# Interface edits in a minibinder against an archaeal winged helix protein

The starting design is a helical, 65-residue minibinder modelled against an archaeal winged helix DNA-binding domain-containing protein. Its second helix lies across a largely hydrophobic target surface, flanked by the first and fourth helices.

Target sequence: MRGVAGETPVHQDVLSILNESHALNAKIFSLVRLKLLASLAALGPDGATYRELKAALDIPDGVLYANLNVLKGMGYLISEKITFEGKELELFTITGEGQDEWARTRKWLCKFLYCGD

Starting design: SEFEQVKAMLEANPDYRRFVVAMLLYRIRRAGGRASPEAREVLGLLEDMSEKEVEEYFAFFDSLQ

Here is the predicted structure of the unmutated complex.
Amino acid sequence: MRGVAGETPVHQDVLSILNESHALNAKIFSLVRLKLLASLAALGPDGATYRELKAALDIPDGVLYANLNVLKGMGYLISEKITFEGKELELFTITGEGQDEWARTRKWLCKFLYCGD
Amino acid sequence: SEFEQVKAMLEANPDYRRFVVAMLLYRIRRAGGRASPEAREVLGLLEDMSEKEVEEYFAFFDSLQ
């Protein structure tokens, strides 16, 4: 065991870590927006269709559409119309700015939550 | 003070506030139910969240592991 009993208690760092969030974009701090960024960051340039995102998050269309538009307006996502098997679909892809913002946010979350990697 | 700075951030953003509650509860669960005095002070500023809402945040946090 890593001597968990000997480490600086996680509790003593709470306020310091929370204050570090000043470096992050406060407007992405909702569960839906962070789920969207995490999912699209994992998919990278492949992206996801609206239907795939709807299924993954299991949320109402109005909620999903509004949050996608917020993230697009911030420059973190783009979308494009594609044709697949004769059907027009909307494909959402994370931008470089979105990847960078998610990376900073994930690092902060994991610092607080002690993620495995 | 650090506490006053945290308090101001929590007051300014309800979604951030709920996220912080969930993060604190997640850490407390992993620590076997123990909460530091600092964690208790921050939680003392915050509203209760439903068990269902907390579980949704926990599932997301688990996905980061």
């Amino acid at each position: 065991m890593r001597g968990v009993a000997g480490e600086t208690p996680v509790h003593q760092d709470v306020l310091s870590i929370l204050n570090e969030s000043h470096a992050l974009n406060a407007k992405i701090f909702s569960l839906v927006r962070l789920k969207l960024l995490a999912s699209l960051a994992a998919l990278g340039p492949d992206g996801a269709t609206y239907r795939e995102l709807k299924a993954a998050l299991d949320i109402p269309d109005g909620v999903l559409y509004a949050n996608l538009n917020v993230l697009k307006g911030m420059g973190y996502l783009i979308s494009e119309k594609i044709t697949f098997e004769g059907k027009e679909l909307e494909l959402f892809t994370i931008t470089g700015e979105g990847q960078d913002e998610w990376a900073r946010t994930r690092k902060w979350l994991c610092k607080f939550l002690y993620c495995g990697d | 003070s650090e506490f006053e700075q945290v308090k101001a951030m929590l007051e300014a953003n309800p979604d951030y506030r709920r996220f912080v509650v969930a993060m604190l509860l997640y850490r407390i669960r992993r620590a076997g139910g123990r909460a530091s005095p600092e964690a208790r002070e921050v939680l003392g500023l915050l509203e209760d969240m439903s068990e269902k809402e907390v579980e949704e945040y926990f599932a997301f946090f688990d996905s980061l592991q």

Binder Phe19, Val20, Met23 and Leu24 cover a patch that includes target Leu18, Leu34, Trp108, Leu109, Phe112 and Leu113. Binder helix 1 meets the region around target Leu15, while helix 4 reaches target Leu31 and Trp102. All structures and outcomes are computed, and none has been confirmed by experiment. Each mutant is built from and compared with the running best, initially the starting design.

## A35S and Q65N

Binder Ala35 sits in a loop without lasting target contact, and the terminal Gln65 rests against target Cys115. The pair is predicted to be neutral. Ser35 finds no partner either, while Asn65 only grazes target Tyr114.

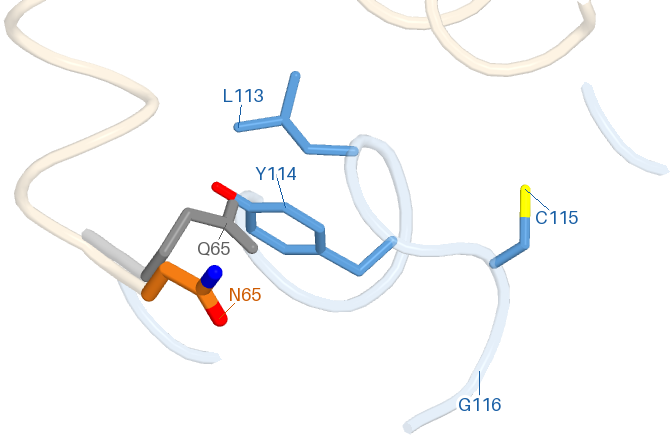
Q65N near target Leu113, Tyr114 and Cys115, with the old side chain gray, the new one orange and target residues blue. These views use one predicted model apiece and draw its polar contacts as dashes; some don't hold up in repeat predictions, and the text doesn't count them.

## Y26F and Q65L

Tyr26, in binder helix 2, touches target Leu113, and binder Gln65 touches target Cys115. The mutant ranks level with the running best. Phe26 keeps its contact, suggesting that the hydroxyl is dispensable here, and Leu65 merely brushes target Leu113 and Tyr114.

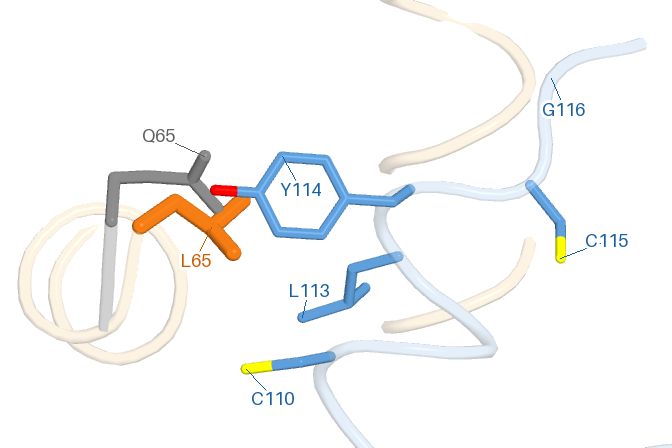
Q65L beside target Leu113, Tyr114 and Cys115.

## R27W and L64I

In binder helix 2, Arg27 lies against target Phe112 and hydrogen-bonds to its backbone. Leu64, in helix 4, contacts target Trp102, Arg106 and Leu109. Together the edits are computed to be neutral. Trp27 trades the hydrogen bond for contact with target Val14, and Ile64 adds target Leu113. The new packing may offset lost contacts at binder Met23.

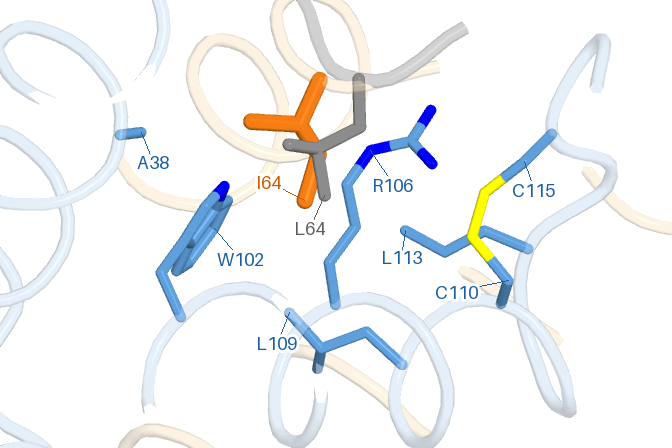
L64I among target Trp102, Arg106, Leu109 and Leu113.

## R27F and Y57L

This mutant replaces binder Arg27, next to target Phe112, and Tyr57, which meets target Leu31 from helix 4. It ranks far worse. Phe27 touches target Val14 and Phe112 without the backbone hydrogen bond, Leu57 keeps its partner, and binder Glu2 loses target Leu15 and Asn19. Trp27 also lacks that bond, so its loss alone is an unlikely explanation, and neither edit can be singled out.

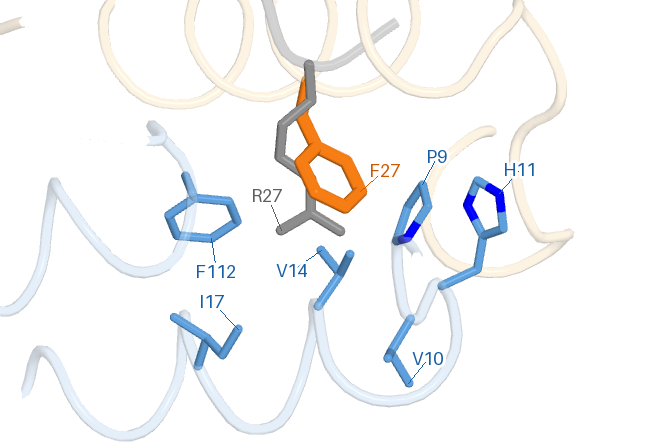
R27F near target His11, Val14 and Phe112.

## Q65S

Binder Gln65, adjoining target Cys115, is shortened to serine. The ranking is essentially unchanged. Ser65 settles against target Tyr114, and binder Arg30 gains a salt bridge with target Asp117. The chain end probably contributes little through any particular side chain.

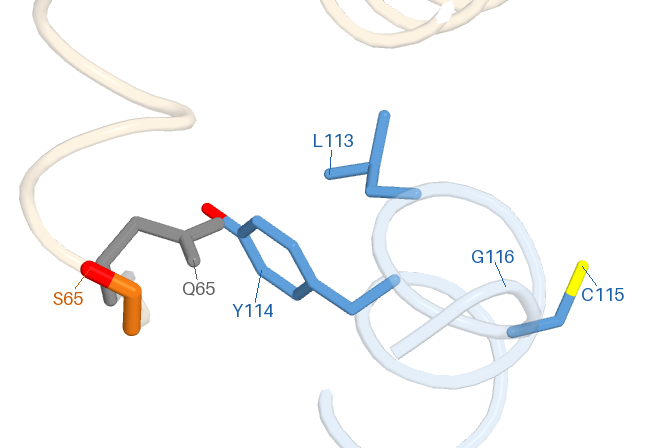
Q65S with target Leu113, Tyr114 and Cys115.

## R27I and F61W

Binder Arg27 contacts target Phe112, while Phe61 in helix 4 contacts target Leu113. The combination is predicted to be deleterious. Ile27 meets target His11 and Phe112 but loses the hydrogen bond, and Trp61 stays on Leu113. Binder Met23 loses target Leu109 and Leu113, although it also does so in the neutral R27W and L64I mutant, leaving the cause uncertain.

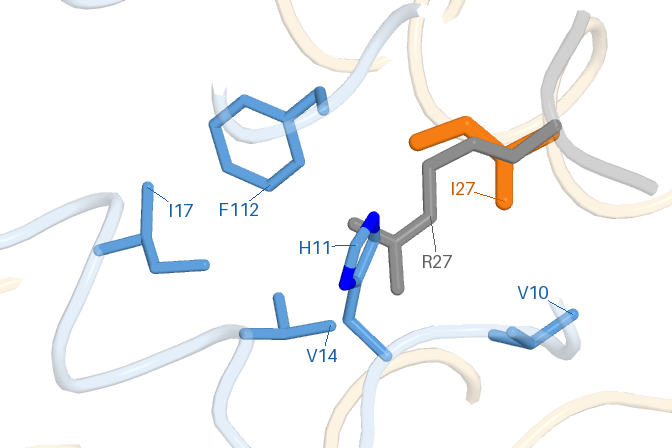
R27I beside target His11, Val14 and Phe112.

## R27H and Q65R

Binder Arg27 and Gln65 start out against target Phe112 and Cys115, respectively. Replacing both is computed to be unfavorable. His27 preserves the backbone hydrogen bond and adds target Val10 and Tyr114. Arg65 bonds to the backbone of target Leu113 and Tyr114, while binder Arg30 loses its bond to Leu113. The new contacts may thus displace useful ones.

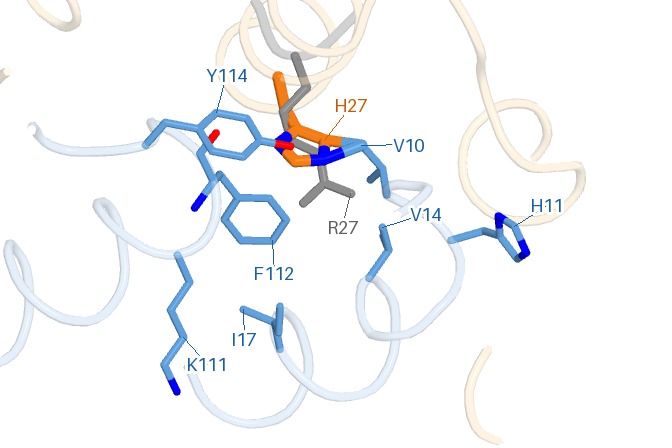
R27H near target Val10, Phe112 and Tyr114.

## M9A and R30K

Met9, in binder helix 1, leans on target Asn19 and His22, and Arg30 in helix 2 hydrogen-bonds to the backbone of target Leu113. This mutant ranks about the same. Ala9 has no stable contact, whereas Lys30 retains the bond. The methionine's packing therefore appears to matter little.

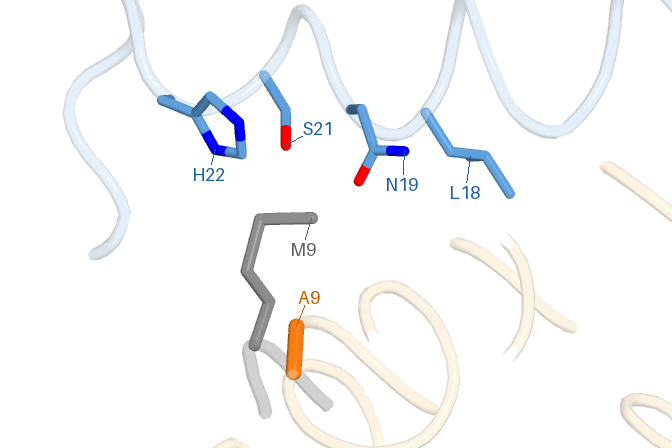
M9A opposite target Asn19 and His22.

## M23H and A35T

Binder Met23 projects from helix 2 among target Trp108, Leu109, Phe112 and Leu113, whereas binder Ala35 has no regular partner. The pair is predicted to be strongly deleterious. His23 loses Trp108, binder Leu24 loses Phe112, and Thr35 stays off the interface. A polar, rigid ring in this hydrophobic pocket is a plausible cause, although the edits are not tested separately.

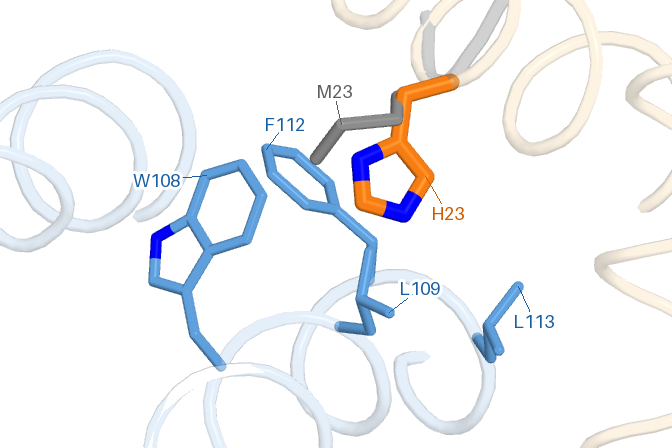
M23H among target Trp108, Leu109, Phe112 and Leu113.

## V6Q

Val6, in binder helix 1, nestles against target Leu15 and Leu18. Glutamine here ranks worse. It keeps Leu18 and bonds to its backbone but gives up Leu15, and binder Glu2 and Met9 also lose contacts. A compact nonpolar side chain probably seats this helix on the leucines better than a longer polar one.

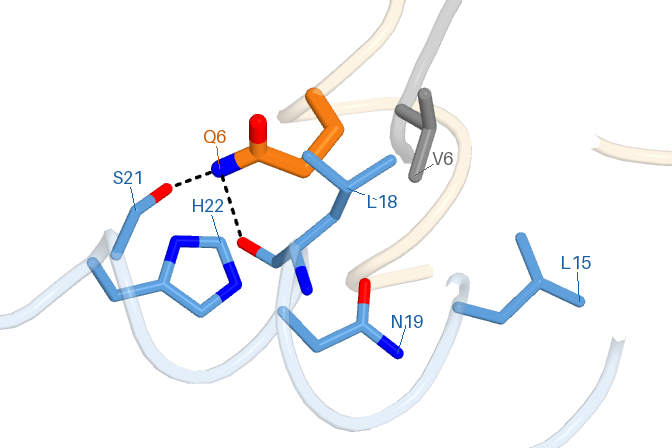
V6Q beside target Leu15, Leu18 and Asn19.

## Q5R and F19L

Gln5, in binder helix 1, skims target Asn19, and Phe19 in helix 2 contacts target Ser30, Leu31, Leu34 and Leu109. The mutant is computed to be favorable and becomes the running best. Leu19 exchanges Ser30 and Leu31 for target Phe29 and Trp108, while Arg5 stays peripheral. Binder Asp15 also gains Phe29, and binder Arg30 pairs with target Asp117. Leucine may fit between the target's aromatic rings better than phenylalanine, but its contribution cannot be separated from that of Arg5.

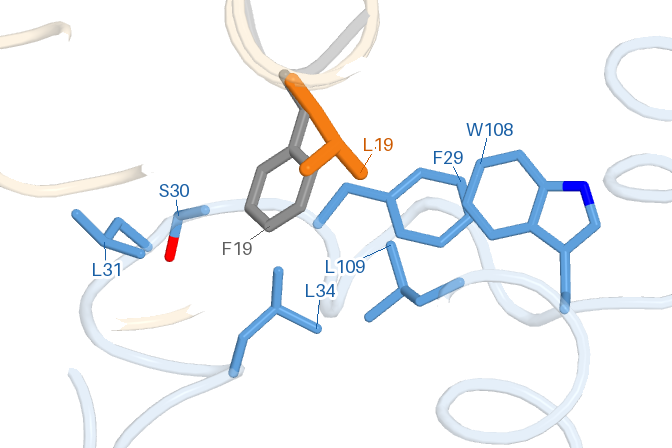
F19L among target Phe29, Leu34, Trp108 and Leu109.

## Y16L and R30K

Tyr16, in binder helix 2, hydrogen-bonds to target Ser21 and the Leu18 backbone and touches Phe29 and Trp108. Binder Arg30 now engages target Leu113, Tyr114 and Asp117. The predicted effect is neutral. Leu16 retains only Phe29, while Lys30 keeps the backbone bond and salt bridge. The contacts do not explain why losing the tyrosine is tolerated.

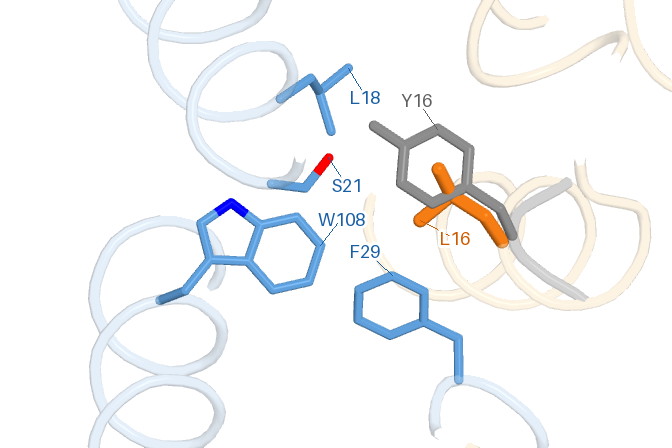
Y16L near target Leu18, Ser21, Phe29 and Trp108.

## D48P

Asp48 lies in a binder loop with no persistent target contact. With proline there, the design ranks better, and the edit is carried forward. Pro48 is also off the interface, but binder Arg27 gains a salt bridge with target Asp13, and binder Val6 and Glu38 reach target Asn19 and Gln12, respectively. Proline's restricted backbone may steady the loop and so adjust the helices.

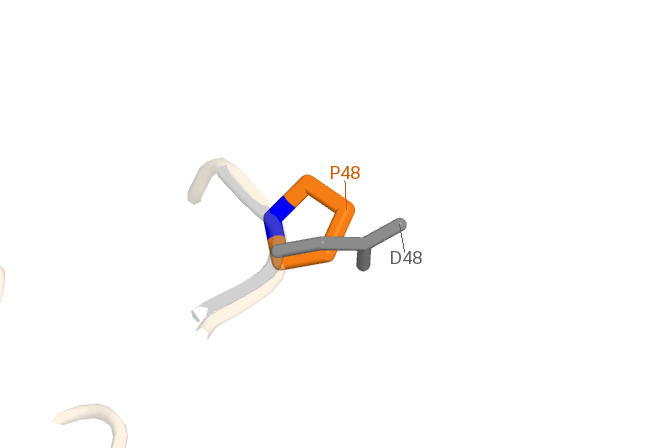
D48P, with no target residue close enough to be drawn.

## E56I

Glu56, in binder helix 4, makes only glancing contact with target Leu31. Isoleucine is computed to be neutral. It just reaches target Leu31 and Lys35, probably burying too little surface for its hydrophobicity to count.

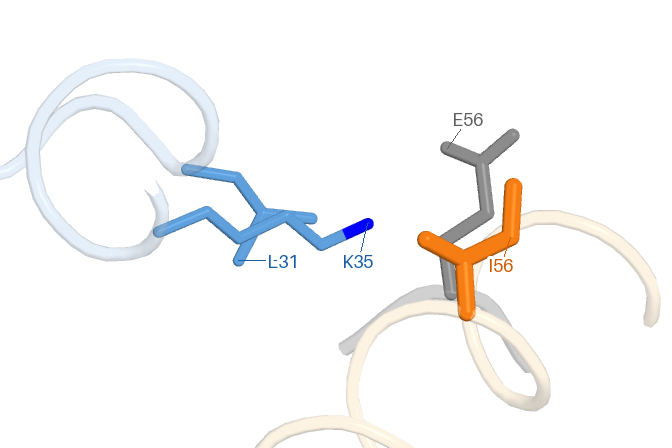
E56I near target Leu31 and Lys35.

## Q65K

In the running best, binder Gln65 rests on target Tyr114. Lysine leaves the ranking about where it was. It keeps that contact and forms a salt bridge with target Asp117, which may be worth little at a mobile chain end.

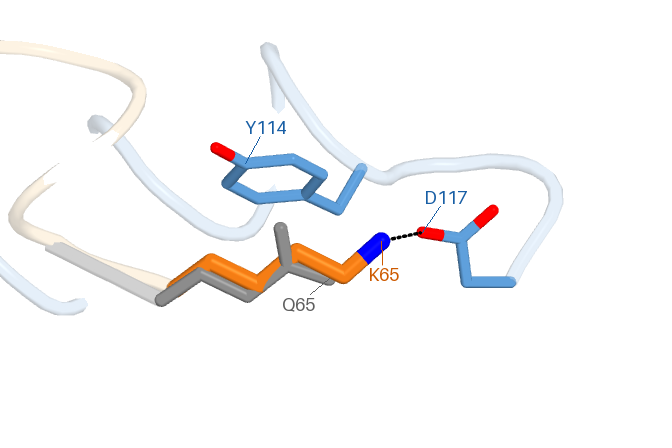
Q65K with target Tyr114 and Asp117.

## M9Q

Binder Met9 now touches target His22. The edit is predicted to be neutral. Gln9 maintains the contact and hydrogen-bonds to target Ser21 and His22, perhaps only replacing bonds to water. This agrees with the earlier tolerance of alanine.

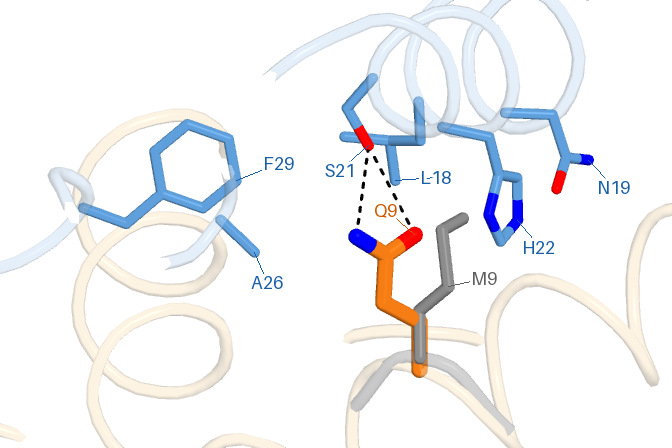
M9Q beside target Ser21 and His22.

## F3Q and L24F

Phe3, in binder helix 1, covers target Leu15, and Leu24 in helix 2 meets target Phe112. This mutant ranks worse. Gln3 still touches Leu15 and Phe24 adds target Val14 and Leu18, but binder Glu2 and Met9 lose contacts. Either the polarity at position 3 or the bulk at position 24 could unsettle helix 1.

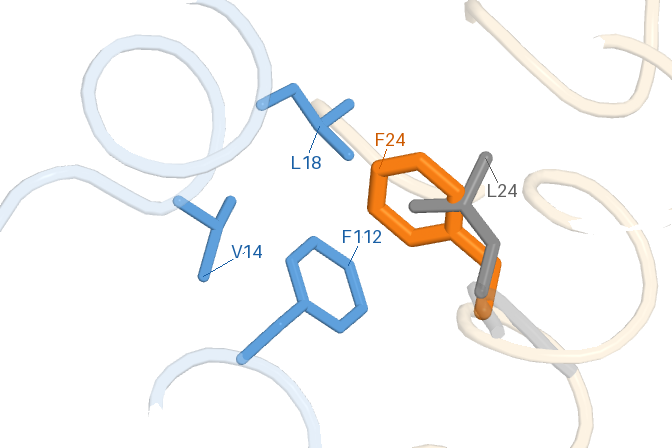
L24F among target Val14, Leu18 and Phe112.

## The design with Q5R, F19L and D48P

The overall best carries Q5R, F19L and D48P. It ranks far better than the start, and its interface is predicted with confidence.

Final design: SEFERVKAMLEANPDYRRLVVAMLLYRIRRAGGRASPEAREVLGLLEPMSEKEVEEYFAFFDSLQ

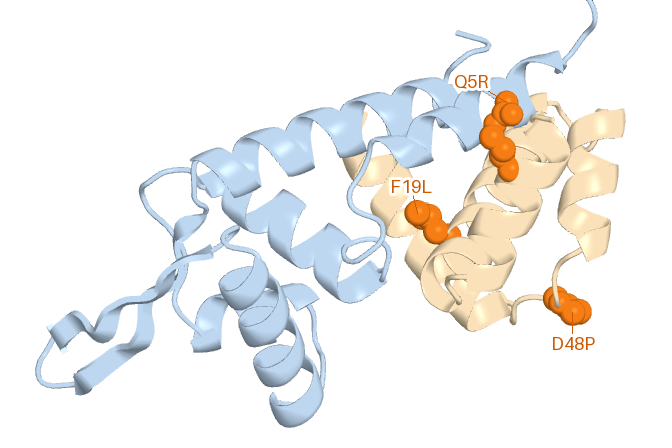
The final complex, with the target pale blue, the binder pale orange and side chains that differ from the start as orange spheres.

The predictions favor a nonpolar face on binder helix 2, with Leu19, Met23 and Leu24 fitting against target Phe29, Trp108, Leu109 and Phe112. On one side, Phe3 and a compact Val6 cover target Leu15. On the other, Tyr57, Phe60, Phe61 and Leu64 extend the hydrophobic surface, although Phe60 is never varied. At the rim, binder Arg27 and Arg30 bond to the target backbone and pair with target Asp13 and Asp117. Lysine is tolerated at position 30, whereas only the tryptophan-containing mutant holds its rank at position 27.

Binder positions 9, 56 and 65 accept varied side chains, and extra polar bonds from positions 9 and 65 bring no computed gain. Proline is favored at position 48, outside the interface. The predictions favor avoiding glutamine at position 6 and, on the weaker evidence of paired edits, polar residues at 3 and 23, larger rings at 24 and 61, leucine at 57 and most replacements tried for Arg27.